# Nanobody variants against a gamma-butyrobetaine hydroxylase-like domain

The target is a gamma-butyrobetaine hydroxylase-like N-terminal domain-containing protein from Pseudomonadota: MTPQSDTPKVTGLKLKRKSRQLEISFDNGQQFTLSCELLRVYSPSAEVHGHGNPVLVTHKKNVNINAITPVGNYAVKLVFDDGHDTGLYSWKVLYDLASNQVDLWENYLARLRAAKASREPLIDMAVKYHT

The starting binder is a 126-residue nanobody: EVQLVESGGGVVQPGGSLRLSCAASGFTFSTYSMYWYRQAAGIERELIASISFRDYKYYVDSVKGRFTISRDNSENTMYLQMNSLRAEDTGLYYCAKNKEDLNGILIIDDDIIDVWGQGTLVTVSS

Backbone model:
């Protein structure tokens, strides 16, 4: 296992807008595909980490990435269409999310069930009340 | 003024080869990612290959193993070597550059394309 300074470096990012996915290529030859929702709900931002009390992020089933901005030689900022842009995704963060995505997703779904929370967009709720 | 000029298109038989060039001017070529797109008649333009200034490369599955993208920063030129050509490779081939310095990372997203060339026609027919 490599230290953070030896973490595989990102060489390419492909934004798949129709399927709401990000394809990530690393210099070790590995390639992964992550959903925009997974990236959003596990954002490394202080907003999501809650200063030691992680916030359960909900209602992001249809979130998409609007823009990708490189930050130095070690990270990117992902700008989501819900306005969230405060997460700095280092190569280590991206690699850890990609490598553990199955377990992270199952744990997220378990947290949603325990909280009786929903992945569904809030727009659907608003339409129901405004008709 | 930023300009991209493609050349090297022509008519070839199936199984043949062509080499396309994209001559760039008006910007610092060596710090931008460059892209090859193609457009068949009646179809929207599609990405086929791209190359970052760090020489990281991407190919769509339909051209992997047959096409090779490369760049010569001293000549401000990008190339596409096309081997084992097929009838479905027929179309207009465009080079393109992105809007922003991507810091050596290859980003594949049509919304970041800044400038397109005029295109060079490749016809593969028996």
């Amino acid at each position: 296992m490599t230290p953070q300074s030896d973490t595989p470096k990102v060489t390419g990012l492909k934004l798949k807008r129709k399927s709401r996915q990000l394809e990530i290529s690393f210099d070790n030859g590995q390639q992964f595909t992550l959903s925009c929702e997974l990236l959003r709900v596990y954002s490394p931002s202080a907003e999501v980490h809650g200063h030691g009390n992680p916030v359960l992020v909900t209602h992001k089933k249809n979130v998409n990435i609007n823009a990708i901005t490189p930050v130095g030689n070690y990270a990117v900022k992902l700008v989501f269409d819900d306005g969230h842009d405060t997460g700095l995704y280092s190569w280590k963060v991206l690699y850890d999310l990609a490598s553990n995505q199955v377990d992270l997703w199952e744990n997220y779904l378990a947290r949603l069930r325990a909280a009786k929370a929903s992945r569904e967009p809030l727009i659907d709720m608003a339409v129901k009340y405004h008709t | 003024e930023v300009q991209l000029v493609e050349s090297g298109g022509g008519v070839v038989q199936p199984g043949g080869s062509l080499r396309l060039s994209c001559a760039a001017s008006g910007f610092t070529f060596s710090t931008y990612s460059m892209y090859w797109y193609r457009q068949a008649a009646g179809i929207e333009r599609e990405l086929i290959a791209s190359i970052s200034f760090r020489d990281y490369k991407y190919y769509v599955d339909s051209v992997k193993g047959r096409f090779t993208i490369s760049r010569d920063n001293s000549e401000n030129t990008m190339y596409l070597q096309m081997n084992s050509l097929r009838a479905e490779d027929t179309g207009l081939y465009y080079c393109a550059k992105n809007k922003e310095d991507l810091n050596g990372i290859l980003i594949i997203d049509d919304d970041i394309i800044d400038v397109w060339g005029q295109g060079t026609l490749v016809t593969v027919s028996s």

The site centers on the target strand from T11 to L15, with R17 in the loop beyond it. Nearby lie strand residues I68 and P70, loop residue G72 and helix residue W91. The nanobody's CDR3 runs alongside the T11–L15 strand and pairs with its backbone, while CDR2 tyrosines reach T11 and K14. Numbering is sequential along each chain and follows no antibody scheme.

Every structure here, like every gain, loss or lack of effect, is a computational estimate, not a measurement. Each variant makes one edit to the parent, the best nanobody so far.

## 1. D109→L

In CDR3, D109 rests against target L15 and forms a salt bridge with R17. Changing it to leucine is disfavored by the calculation, and the parent stays. The variant cannot be placed reliably on the target. Leucine could in principle suit L15, but it has no charge to offer R17, which probably accounts for the loss.

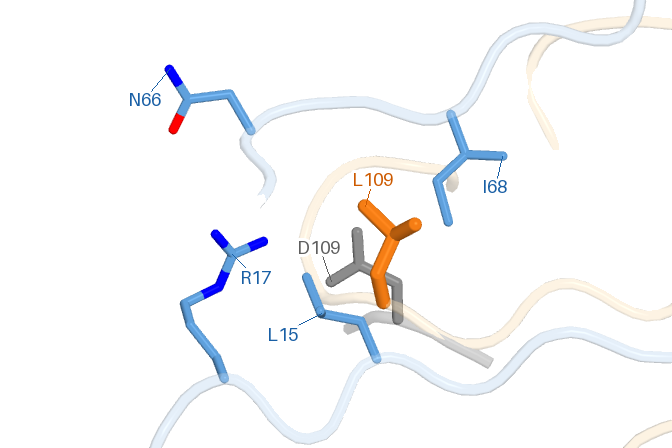
D109→L, with the old side chain in gray, the new one in orange, and target L15, R17, N66 and I68 in blue. In every panel, a dashed line is a polar contact in that particular model; the description keeps to bonds found in a majority of the models.

## 2. D111→A

D111, further along CDR3, also forms a salt bridge with target R17. The alanine variant ranks better and becomes the parent. A111 only grazes R17, so that salt bridge appears dispensable. With D109 already serving the arginine, thinning the binder's run of aspartates may ease repulsion within the loop.

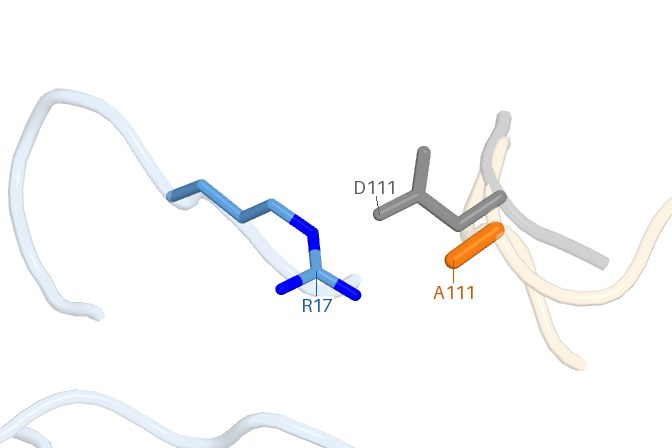
D111→A beside target R17.

## 3. I108→Q

The backbone of CDR3 residue I108 hydrogen-bonds to those of target L13 and L15, and its side chain lies against K14. Glutamine here is predicted to be very harmful and is not kept. No dependable binding arrangement emerges. A flexible polar residue is probably worse at holding the strand extended and covering the hydrocarbon stem of K14.

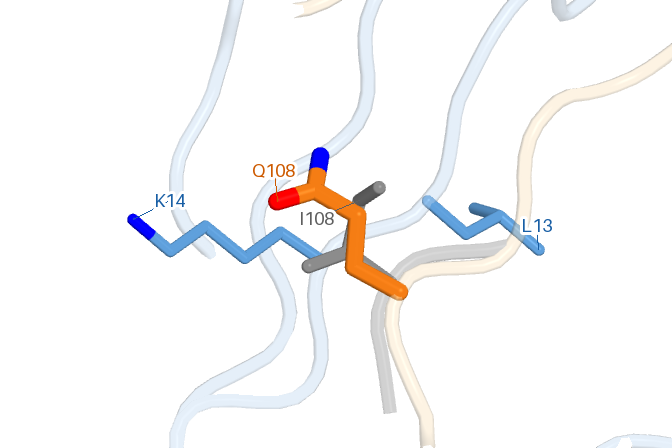
I108→Q with target L13 and K14.

## 4. K57→T

K57 sits between the CDR2 tyrosines but has no lasting contact with the target. Threonine leaves the ranking about where it was, so the parent keeps lysine. T57 does not engage the target either, as one would expect of a side chain outside the interface.

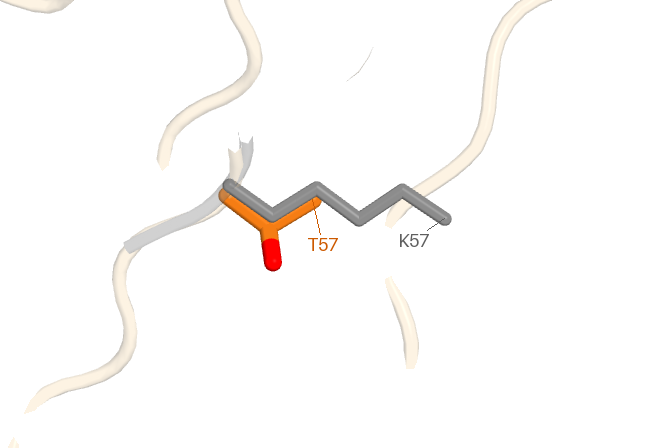
K57→T, with no target residue near enough to draw.

## 5. N103→R

In the parent, CDR3 residue N103 touches target P70 and hydrogen-bonds to the backbone of G72. Arginine is predicted to be harmless, but offers no gain and is not carried forward. R103 preserves those interactions and also leans on G72. Either side chain can donate to a backbone carbonyl, which may be what matters here.

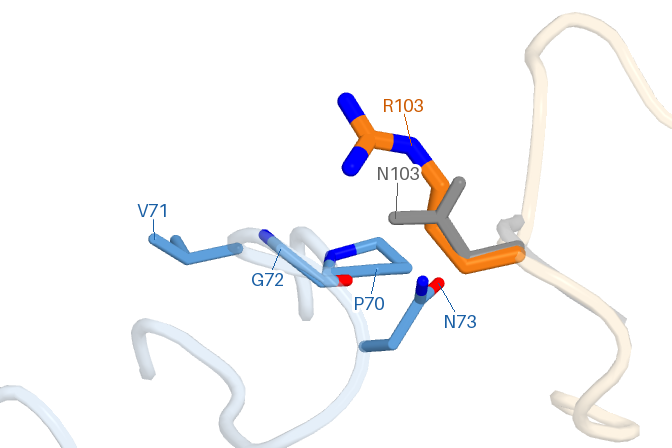
N103→R beside target P70, V71, G72 and N73.

## 6. Y56→E

Y56 in CDR2 lies against target T11. With glutamate in its place, the variant ranks far worse and is dropped. Its position on the target is uncertain. The likely cost is trading a broad aromatic surface for a charged group that prefers to stay in water.

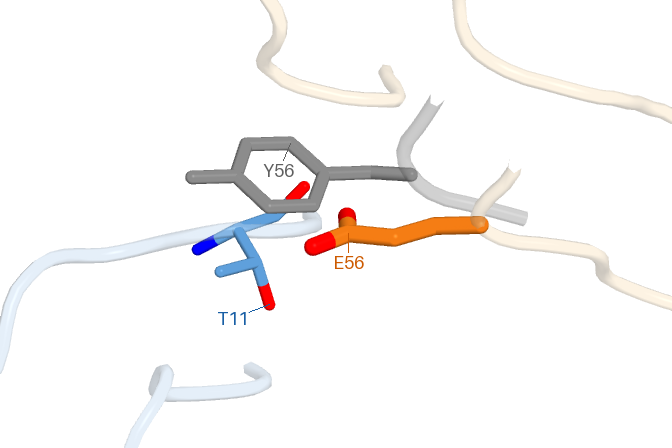
Y56→E next to target T11.

## 7. N98→P

N98, at the base of CDR3, makes no persistent contact with the target. Proline is favored by the calculation and joins D111→A in the parent. P98 also stays clear of the target, while binder Y58 loses its packing against target K14, so the contacts do not explain the gain. Proline may restrict the loop to shapes that fit the site.

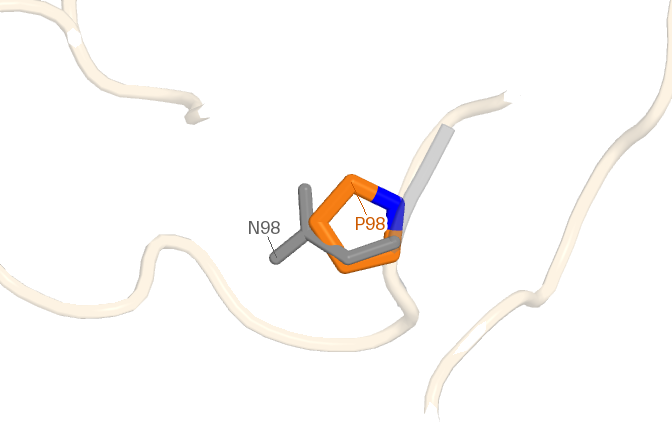
N98→P, with no target residue within drawing range.

## 8. D109→W

This edit puts tryptophan in place of the CDR3 aspartate that touches target L15 and pairs with R17. It is expected to hurt badly, and D109 stays. The modelled complex is too uncertain to read new contacts from. Tryptophan removes the charge, as leucine does, and its bulk is probably hard to accommodate too.

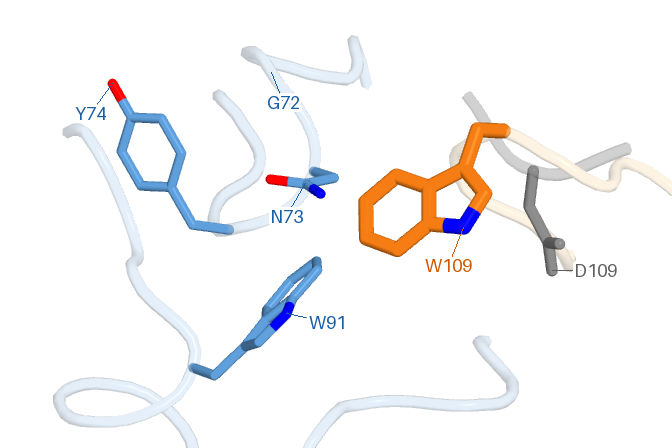
D109→W, with the old binder superimposed on the new pose and target G72, N73, Y74 and W91 drawn.

## 9. F53→S

F53 is a CDR2 residue with no consistent partner on the target. Serine is predicted to be helpful, and this variant becomes the parent. S53 has no such partner either, but binder Y58 regains its packing against target K14. Removing the bulky ring may let CDR2 settle more comfortably, an indirect effect.

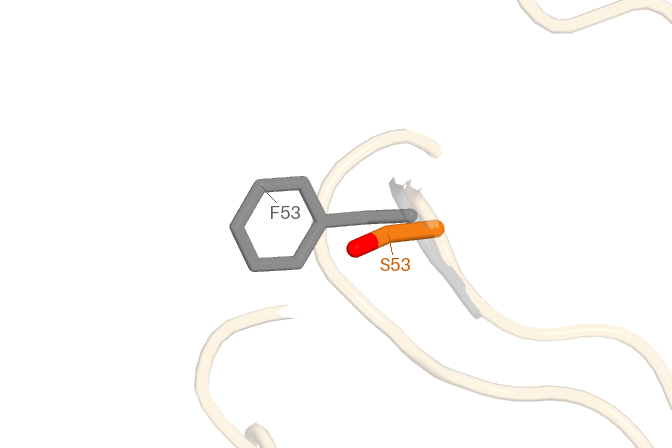
F53→S, with no target residue close enough to show.

## 10. I108→V

Valine shortens I108, the CDR3 residue that covers target K14 and pairs with the backbones of L13 and L15. The calculation strongly disfavors the edit, and the parent is unchanged. V108 retains the same partners, so the contacts alone do not account for the drop. Since valine is also β-branched and suits a strand, the missing carbon may matter for close packing against K14.

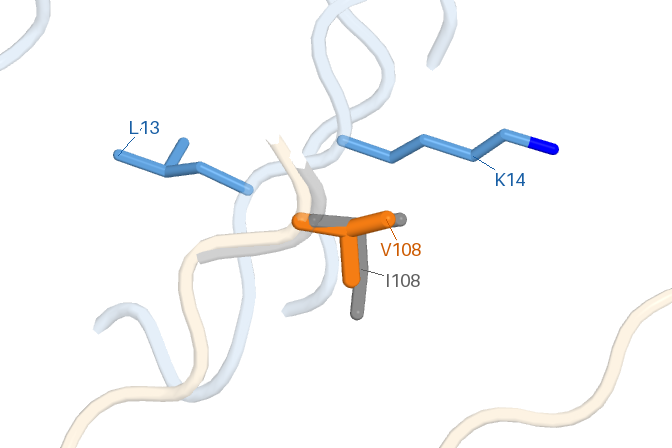
I108→V with target L13 and K14.

## 11. I108→F

Phenylalanine puts a larger hydrophobic group at the same position, over target K14 and alongside L13 and L15. This variant ranks far below the parent, which keeps isoleucine. F108 holds the backbone pairing and touches both L13 and K14, but binder Y58 loses its hydrogen bond and packing with K14. The ring plausibly disturbs the way CDR2 and CDR3 share that lysine.

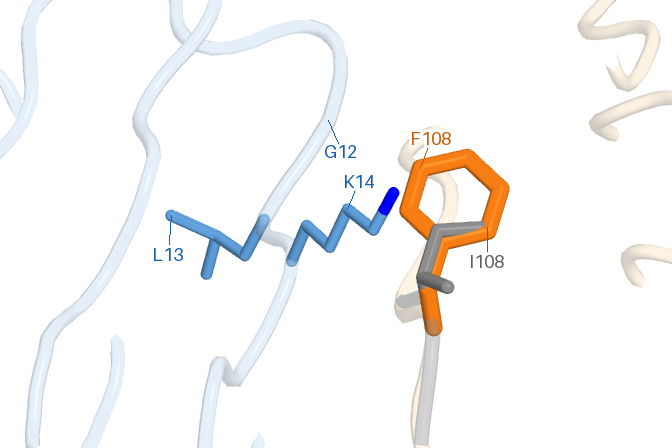
I108→F with target G12, L13 and K14.

## 12. I107→T

I107 in CDR3 nestles against target I68 and P70. Threonine is predicted to do substantial harm and is left behind. The variant has no well-defined placement on the target. Threonine preserves β-branching, but it is smaller and would bring a hydroxyl to a nonpolar patch, probably leaving it poorly filled.

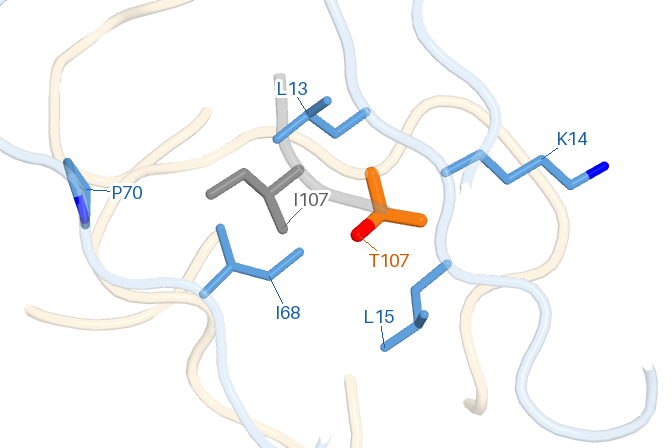
I107→T among target L13, K14, L15, I68 and P70.

## 13. E100→Q

E100 lies early in CDR3, without a regular target contact. Its neutral counterpart, glutamine, ranks about level with the parent and is not adopted. Q100 just brushes target T69, suggesting that neither this touch nor the original charge contributes much.

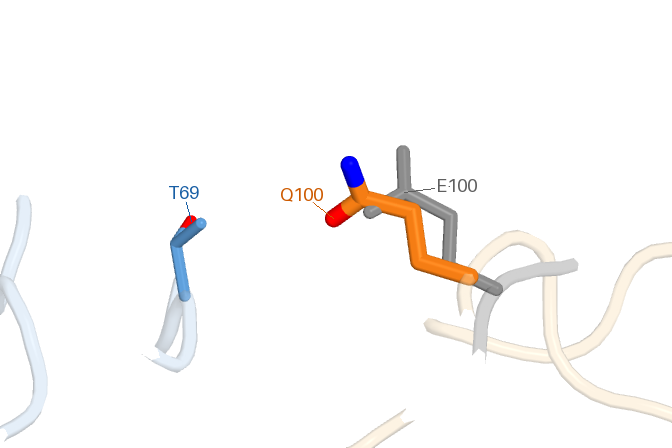
E100→Q near target T69.

## 14. D109→E

Glutamate keeps the charge of D109, which meets target L15 and R17, while lengthening the side chain by a methylene. The edit is strongly disfavored, so aspartate remains. No trustworthy complex is predicted. Charge alone appears insufficient: the shorter aspartate probably places its carboxylate at a suitable distance from R17 while fitting against L15.

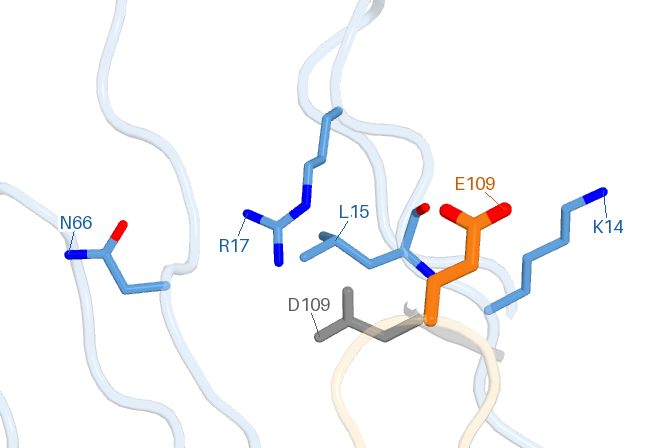
D109→E with target K14, L15, R17 and N66.

## 15. L106→P

L106 in CDR3 pairs through its backbone with target T11 and L13. Proline is expected to hurt greatly and is not retained. P106 sits against T11 and G12 and keeps the hydrogen bond to L13, but the one to T11 is gone, as expected for a residue without an amide hydrogen.

Elsewhere, binder Y58 loses its hold on target K14, while binder R54 gains packing and a hydrogen bond with target N73. The broken pairing seems to shift the nanobody, and the new contacts do not compensate.

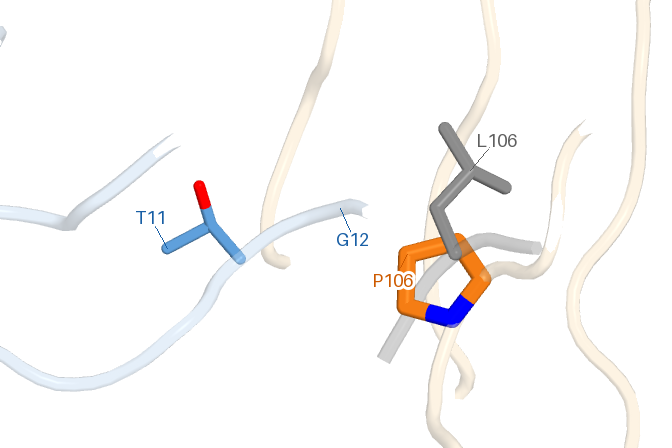
L106→P beside target T11 and G12.

## The best design and what the target wants

The best design carries D111→A, N98→P and F53→S: EVQLVESGGGVVQPGGSLRLSCAASGFTFSTYSMYWYRQAAGIERELIASISSRDYKYYVDSVKGRFTISRDNSENTMYLQMNSLRAEDTGLYYCAKPKEDLNGILIIDDAIIDVWGQGTLVTVSS

It ranks far better than the start, and its interface is predicted with confidence.

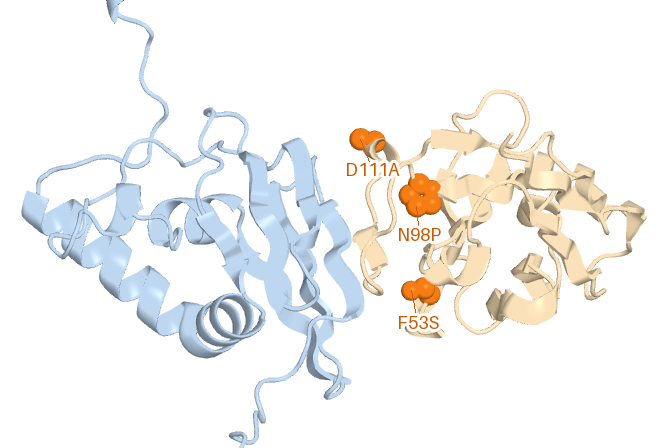
The whole final complex, with the target in pale blue, the binder in pale orange and the side chains changed by D111→A, N98→P and F53→S as orange spheres.

The predictions favor a CDR3 that adds a strand alongside target T11 to L15, paired through the backbones of binder L106 and I108. Isoleucine is preferred at 108 over the smaller, larger and polar alternatives tried. Position 107 favors a hydrophobic side chain for target I68 and P70, and position 109 favors aspartate specifically, facing L15 and R17. In CDR2, the aromatic Y56 is strongly preferred to glutamate against target T11.

Around this core, binder Y58 meets target K14, L102 meets P70 and I105 meets W91, although no variant tests those binder positions. At 103, asparagine and arginine serve about equally in reaching the target's G72 backbone. The predicted gains lie at or beyond the rim of the interface, with alanine at 111, proline at 98 and serine at 53.

By these calculations, the things to avoid are proline within the paired strand, polar replacements for its isoleucines, and changes of size at 108 or 109, even ones as conservative as I108→V or D109→E.